The target, heavy metal-associated isoprenylated plant protein 16-like from Lamiales (possibly a single domain of it): MKQKIVIKVSMNDEKSRSKALKISVCVSGVESAALTGGGKNQVEVVGEGIDAVELTRRLRKNVAYAELVSVGEGKKEAP

The starting binder, a 120-residue nanobody: QVQLQESGGGLVQAGGSLRLSCAASGRTDNISLMAWFRQTPGKEREFVAAIFLGDGETLYADSVKGRLTISRGNAKNTVSLQMNVLKPDDTAVYYCAAVVMYGDRARNYWGQGTQVTVSS

Predicted structure:
């Protein structure tokens, strides 16, 4: 099952936003990541077998304050 | 688009050292970060280390800090993982990853992996 996980991160500049994307795709199971939200203050990851707690912890450790917003199913099947 | 080739794996005695290398080829201009992961049988793939190709900043998993060192290789878009004081617990398939940035999006690419076996 593909997962879609959204993490809100206190990112105030392009450097921290870029770092958040890079860290997110280095979490096991993540296939892609994107900045979302009006102020680009959320990271949305899509993948399989993602540990959302670990993802949040990595962002907190390496970027800024982060909180898990949602965990849901992504698209049921990829082509 | 991006192809990754790992090398340097093998069998080593506990306490020994290995140096892994990974070279990226293809569309490498937008690679922002390269990383190493490892996976042992029956467990999830685990982050080991990463290096940001722009400023050289490094990240390490707590489990490997002080023993494993990621660095840039001699060739462009090449990274190495120096592995010292190896323990049987370090036995795993080690995967190289490259992170490519497209505006507000990022995508990773993976190599095929190289086996590291640490005997006691």
């Amino acid at each position: 099952m593909k997962q879609k996980i959204v993490i809100k991160v206190s990112m105030n500049d392009e450097k921290s936003r870029s770092k958040a994307l890079k860290i997110s795709v280095c979490v096991s199971g993540v296939e892609s990541a994107a900045l979302t939200g009006g102020g680009k203050n959320q990271v949305e990851v899509v993948g399989e077998g993602i540990d959302a707690v670990e993802l949040t912890r990595r962002l907190r450790k390496n970027v800024a304050y982060a909180e898990l917003v949602s965990v849901g199913e992504g698209k049921k099947e990829a082509p | 688009q991006v192809q990754l080739q790992e090398s340097g794996g093998g069998l080593v005695q506990a306490g020994g050292s290995l140096r892994l290398s990974c070279a990226a080829s293809g569309r490498t201009d937008n690679i922002s970060l390269m990383a190493w992961f490892r996976q042992t049988p029956g467990k999830e793939r685990e982050f080991v280390a990463a290096i940001f190709l722009g400023d050289g900043e490094t990240l390490y998993a707590d489990s490997v800090k002080g023993r494993l060192t990621i660095s840039r290789g001699n060739a462009k878009n090449t990274v190495s993982l120096q592995m010292n004081v190896l323990k049987p617990d370090d036995t795993a398939v080690y995967y190289c990853a490259a992170v490519v940035m497209y505006g507000d999006r990022a995508r990773n690419y993976w190599g095929q992996g190289t086996q590291v076996t640490v005997s006691s």

The site spans a target helix carrying Lys19, Leu21, Lys22, Val25 and Cys26, a strand running from Glu31 to Leu35, and their surroundings. The nanobody's three binding loops, CDR1 to CDR3, meet the helix together with part of its framework, and CDR3 also pairs with the strand, backbone to backbone. Numbering is sequential along each chain and follows no antibody scheme. Every structure and every verdict on binding here comes from computation, with no experiment behind it.

What happens with threonine in place of the binder's Ser32? The variant comes out level with the start in the prediction. This CDR1 serine rests against target Lys22, and threonine keeps that contact while adding a hydrogen bond. An exposed bond competes with water, which may be why it counts for little. The starting design remains the current lead, the base for each variant until something beats it.

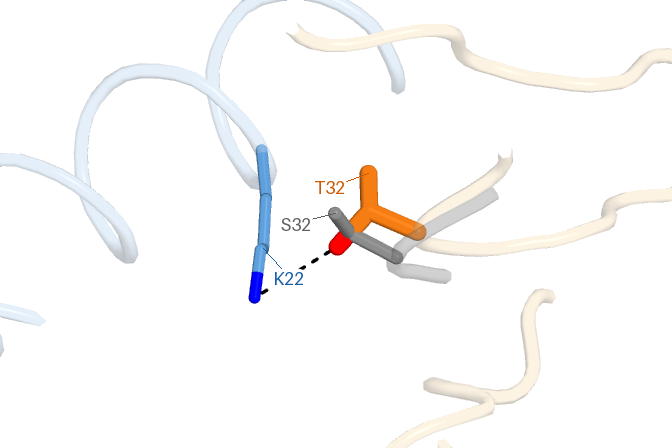
Threonine in place of Ser32 beside target Lys22, with the old side chain gray, the new one orange and the target blue. Each close-up shows one of several predicted models, with close polar atoms joined by dashes; the discussion ignores those that don't recur across predictions.

How about alanine in place of Ser32, with glutamate in place of Asp55? The prediction is about the same. Alanine only grazes target Lys22, while the glutamate in CDR2 just reaches target Lys15, where aspartate had no steady partner. Neither original side chain seems to contribute much in this design.

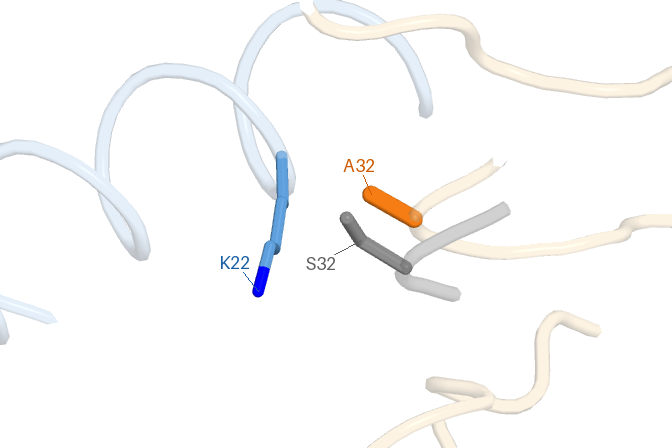
Alanine in place of Ser32, beside target Lys22.

What comes of tryptophan in place of Ala35 and threonine in place of Asp55? The pair ties with the current lead. Unlike alanine, the large CDR1 ring reaches target Cys26, but binder Phe37 loses that same partner and binder Phe52 leaves target Lys19. Position 55 still has no steady contact. It looks like a trade with no net gain.

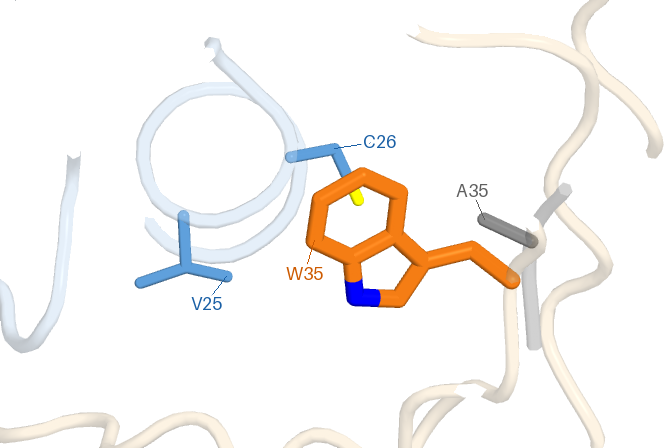
Tryptophan in place of Ala35, with target Val25 and Cys26.

Does anything change with histidine in place of Phe52 and serine in place of Gly103? The predicted result hardly moves. In CDR2, histidine keeps phenylalanine's contact with target Lys22 but not Lys19, and position 103 in CDR3 only brushes target Leu21 either way. Other contacts go too, including binder Glu57's salt bridge to Lys19, which suggests that this lysine is a minor partner.

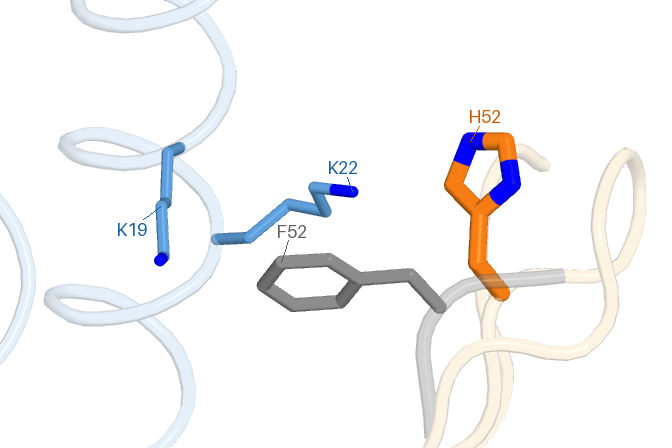
Histidine in place of Phe52, with target Lys19 and Lys22.

And valine in place of Met101? This variant also comes out level. The CDR3 methionine lies against target Leu21 and Lys22, whereas the shorter valine holds only Lys22. The contacts don't explain why that loss is tolerated.

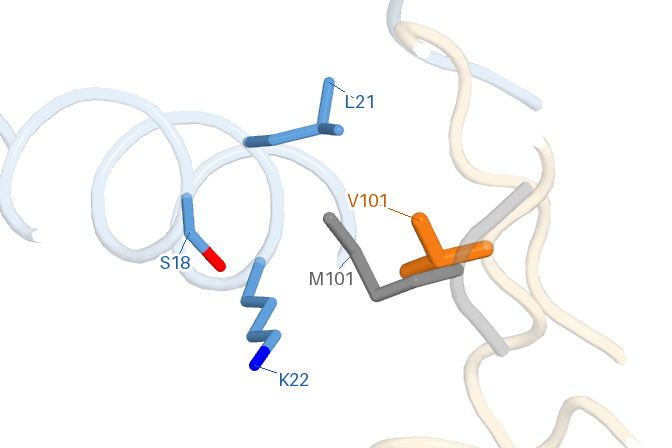
Valine in place of Met101, with target Ser18, Leu21 and Lys22.

Where do isoleucine in place of Leu33 and glutamine in place of Leu59 leave things? Roughly where they were, so the start is still the current lead. In CDR1, isoleucine loosens leucine's contact with target Lys22, and position 59 in CDR2 stays at the fringe. Binder Arg107 and Asn108 pick up target Ala78 and Glu31, perhaps offsetting packing lost by binder Ser32, Phe37 and Phe47.

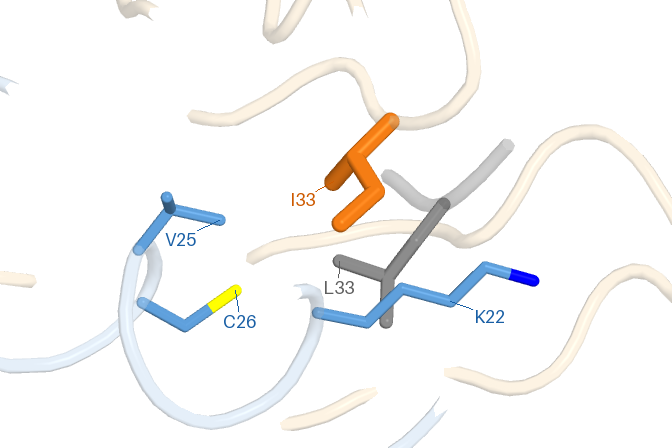
Isoleucine in place of Leu33, with target Lys22, Val25 and Cys26.

What does phenylalanine in place of Ser32 do? It comes out ahead in the prediction and becomes the current lead. Where serine met only target Lys22, the ring covers Leu21 as well, plausibly because a broad nonpolar face suits both leucine and the carbon stem of lysine. The pose adjusts too: binder Asp55 and Glu57 form salt bridges with Lys22, and binder Arg105 hydrogen-bonds to the target's own Ser32, though some packing elsewhere is lost.

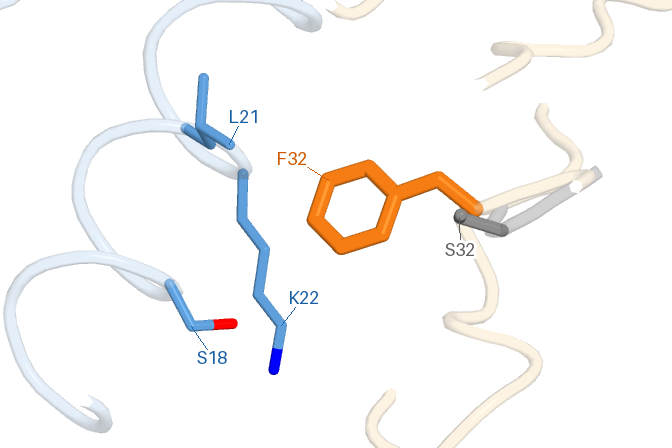
Phenylalanine in place of Ser32, with target Ser18, Leu21 and Lys22 and the old binder laid onto the new pose.

What about serine in place of Leu33, with phenylalanine in place of Val99? The prediction puts this variant ahead, and both edits join the current lead. Position 33 barely meets the helix before or after. In CDR3, valine touched target Val25, and the ring extends to Val30 too. Binder Phe32 and Phe52 also close onto Val25. The small serine may leave room for this aromatic cluster, but the comparison cannot separate the two edits.

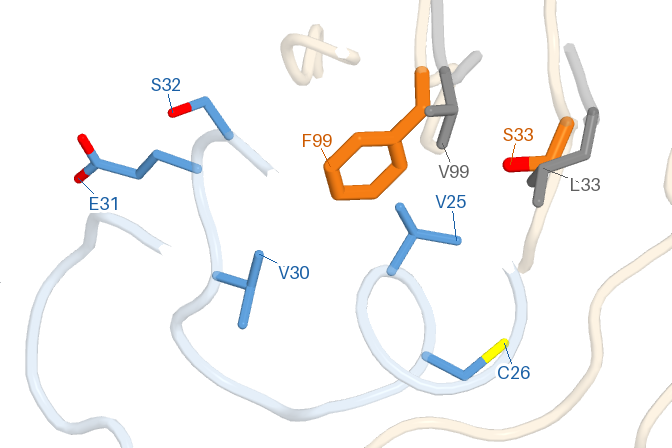
Phenylalanine in place of Val99 and serine in place of Leu33, with target Val25, Cys26, Val30, Glu31 and Ser32.

How does aspartate in place of Glu57 fare? It draws level with the current lead and is not kept. The shorter CDR2 acid retains the salt bridge to target Lys22 and gives up the one to Lys19, another hint that Lys19 matters little.

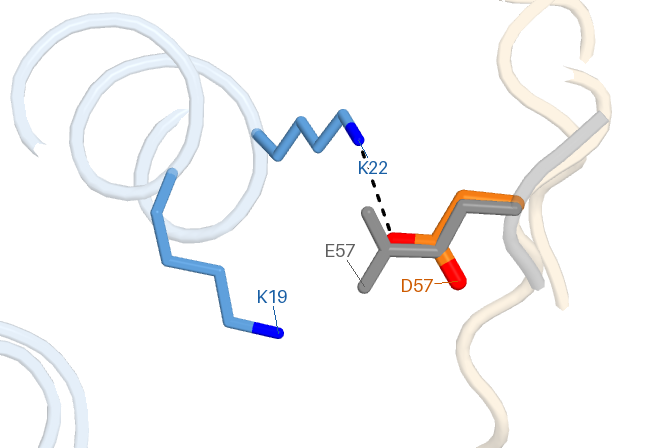
Aspartate in place of Glu57, with target Lys19 and Lys22.

What follows from aspartate in place of Phe32 and threonine in place of Phe99? The variant comes out far behind in the prediction. Aspartate gains a salt bridge to target Lys22 but abandons Leu21 and Val25, while binder Asp55 and Glu57 lose their own bridges to that lysine. Threonine holds target Val25 but no longer reaches Val30. Lost nonpolar cover is a likely cause, though neither edit can be blamed alone.

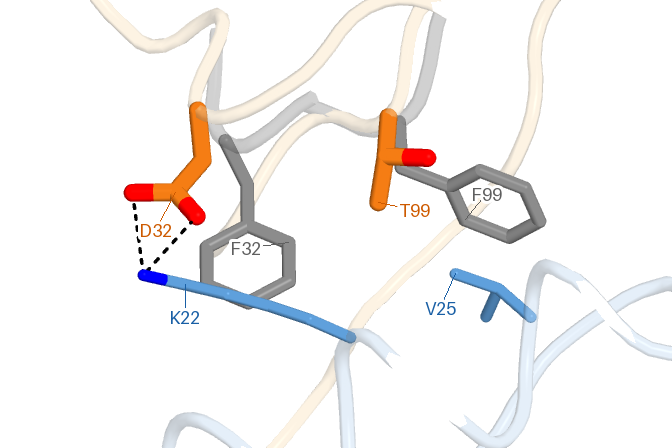
Aspartate in place of Phe32 and threonine in place of Phe99, with target Lys22 and Val25 and the old binder laid onto the new pose.

And serine in place of Asp55, with glycine in place of Arg105? This pair falls far behind. In the current lead, Asp55 pairs with target Lys22, while Arg105 in CDR3 lies over target Ser32 and Ala34 and forms a salt bridge with Glu44. The edits remove both charges, and glycine may loosen the loop, but the modelled complex is too uncertain to show new contacts.

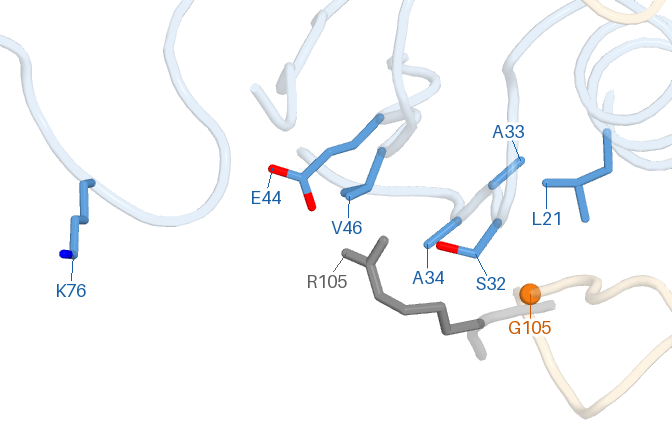
Glycine in place of Arg105, with target residues including Ser32, Ala34 and Glu44.

What is the effect of leucine in place of Phe52 and valine in place of Ala106? Again the variant lands far behind, with no reliable pose. Before the edits, Phe52 covers target Lys22, Val25 and Cys26, and Ala106 makes a backbone hydrogen bond with target Ala33. Leucine might fit the helix poorly, or valine might crowd the strand pairing.

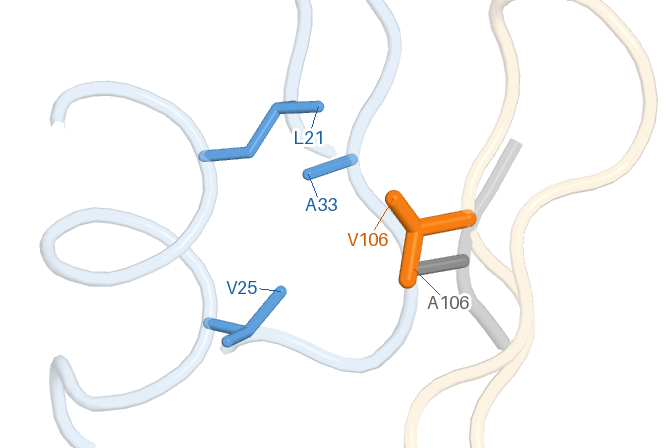
Valine in place of Ala106, with target Leu21, Val25 and Ala33.

Does tyrosine in place of Leu59 make a difference? The prediction calls it about even, and leucine stays. Tyrosine widens the contact from target Cys26 to include Lys22 and Ile23, and binder Tyr109 meets target Pro79. Why the extra packing earns nothing is unclear from the contacts.

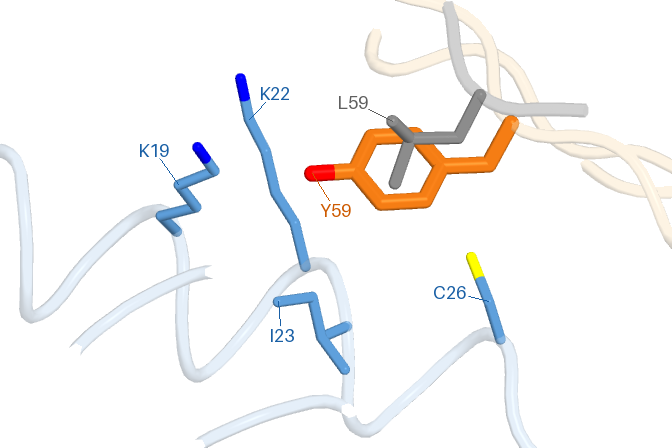
Tyrosine in place of Leu59, with target Lys19, Lys22, Ile23 and Cys26.

How about serine in place of Phe52? It trails the current lead by a wide margin. A hydrogen bond to target Lys22 replaces the ring's packing against Lys22, Val25 and Cys26. Binder Phe32 also slips off target Leu21 and Val25, and binder Asp55 loses its salt bridge. Since histidine was tolerated in an earlier background, a ring here may be what supports the neighboring contacts.

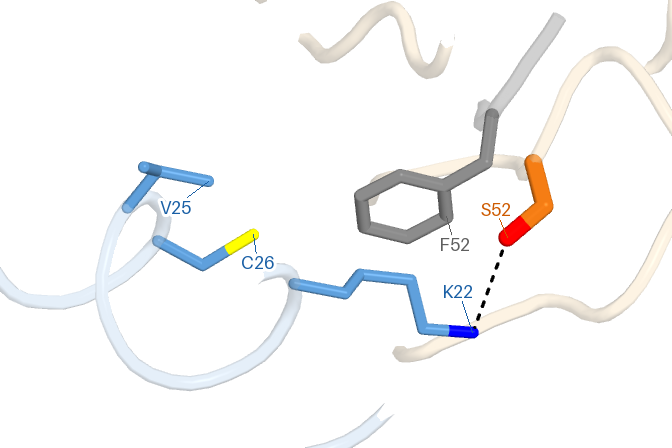
Serine in place of Phe52, with target Lys22, Val25 and Cys26.

What happens with phenylalanine in place of Arg107? The variant comes out ahead in the prediction and takes over as the current lead. The CDR3 arginine only skimmed target Glu31 and Ser32. The ring settles against Ser32 and the target's tail of Glu77, Ala78 and Pro79, while binder Tyr102 gains Pro79 and binder Leu59 gains target Lys22. A flat, nonpolar side chain probably gives that tail a better surface to lie on.

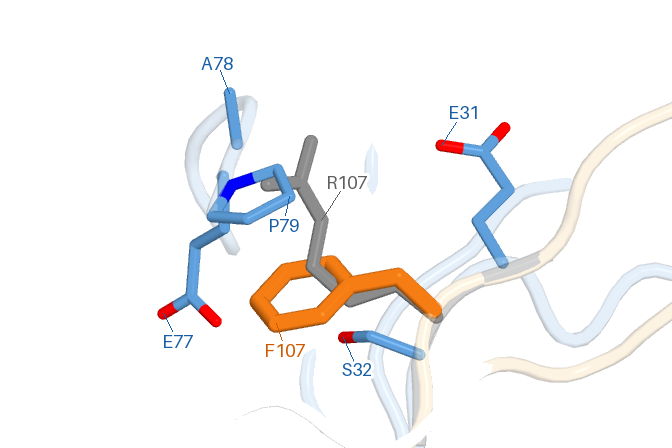
Phenylalanine in place of Arg107, with target Glu31, Ser32, Glu77, Ala78 and Pro79.

What of leucine in place of Ser33, restoring the original residue? It comes out behind, so serine stays. Leucine makes firmer contact with target Val25 than serine does, but binder Phe52 loses Val25 and binder Leu59 loses target Lys22. This single edit supports the idea that a small residue here leaves room for its neighbors.

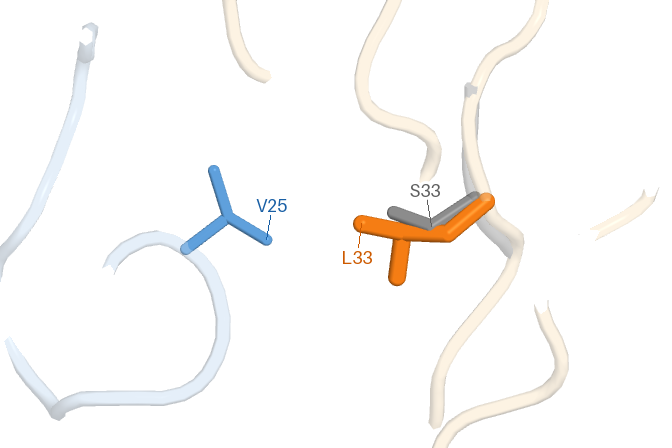
Leucine in place of Ser33, beside target Val25.

And phenylalanine in place of Arg105? The prediction places it behind the current lead. The ring keeps only target Ala34, giving up arginine's hydrogen bond to target Ser32 and its salt bridges to Glu44 and Glu77. This acidic patch appears to want a positive charge more than bulk.

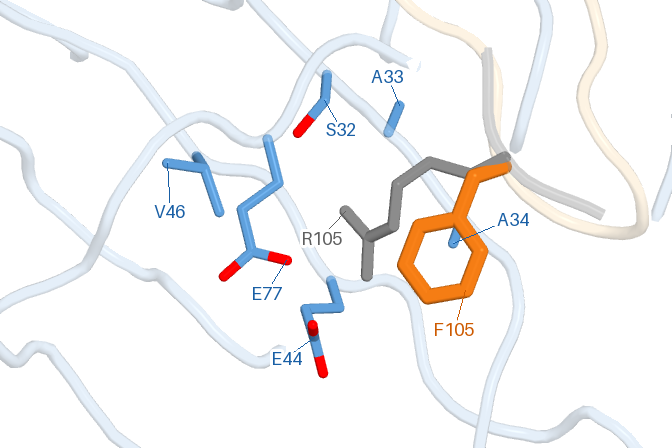
Phenylalanine in place of Arg105, with target residues including Ser32, Ala34, Glu44 and Glu77.

The best design overall has phenylalanine in place of Ser32, Val99 and Arg107, and serine in place of Leu33. It comes out far ahead of the start in the prediction, with a confidently modelled interface.

Its sequence: QVQLQESGGGLVQAGGSLRLSCAASGRTDNIFSMAWFRQTPGKEREFVAAIFLGDGETLYADSVKGRLTISRGNAKNTVSLQMNVLKPDDTAVYYCAAFVMYGDRAFNYWGQGTQVTVSS

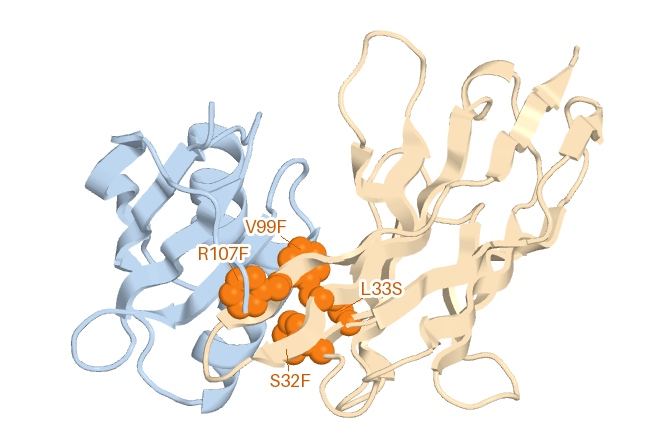
The whole final complex, with the target pale blue, the binder pale orange and the side chains that differ from the start as orange spheres.

What the predictions favor against this target is aromatic cover for its helix. Binder Phe32, Phe52 and Phe99 gather around target Val25 and extend to Leu21, Cys26 and Val30, with a small residue at binder position 33 apparently making room. Single edits support Phe32, Phe52 and Ser33, while position 99 was only ever changed with a partner. A ring at binder position 107 is favored too, against the target's tail.

Around this core, the predictions favor matched charges: arginine at binder position 105 facing target Glu44 and Glu77 and, less firmly established, acids at 55 and 57 facing target Lys22. The backbones of binder Ala106 and Asn108 pair with the target's strand and are probably worth preserving. The edits to avoid are those that swap the core rings for small polar residues, crowd position 33 or remove the charge at 105.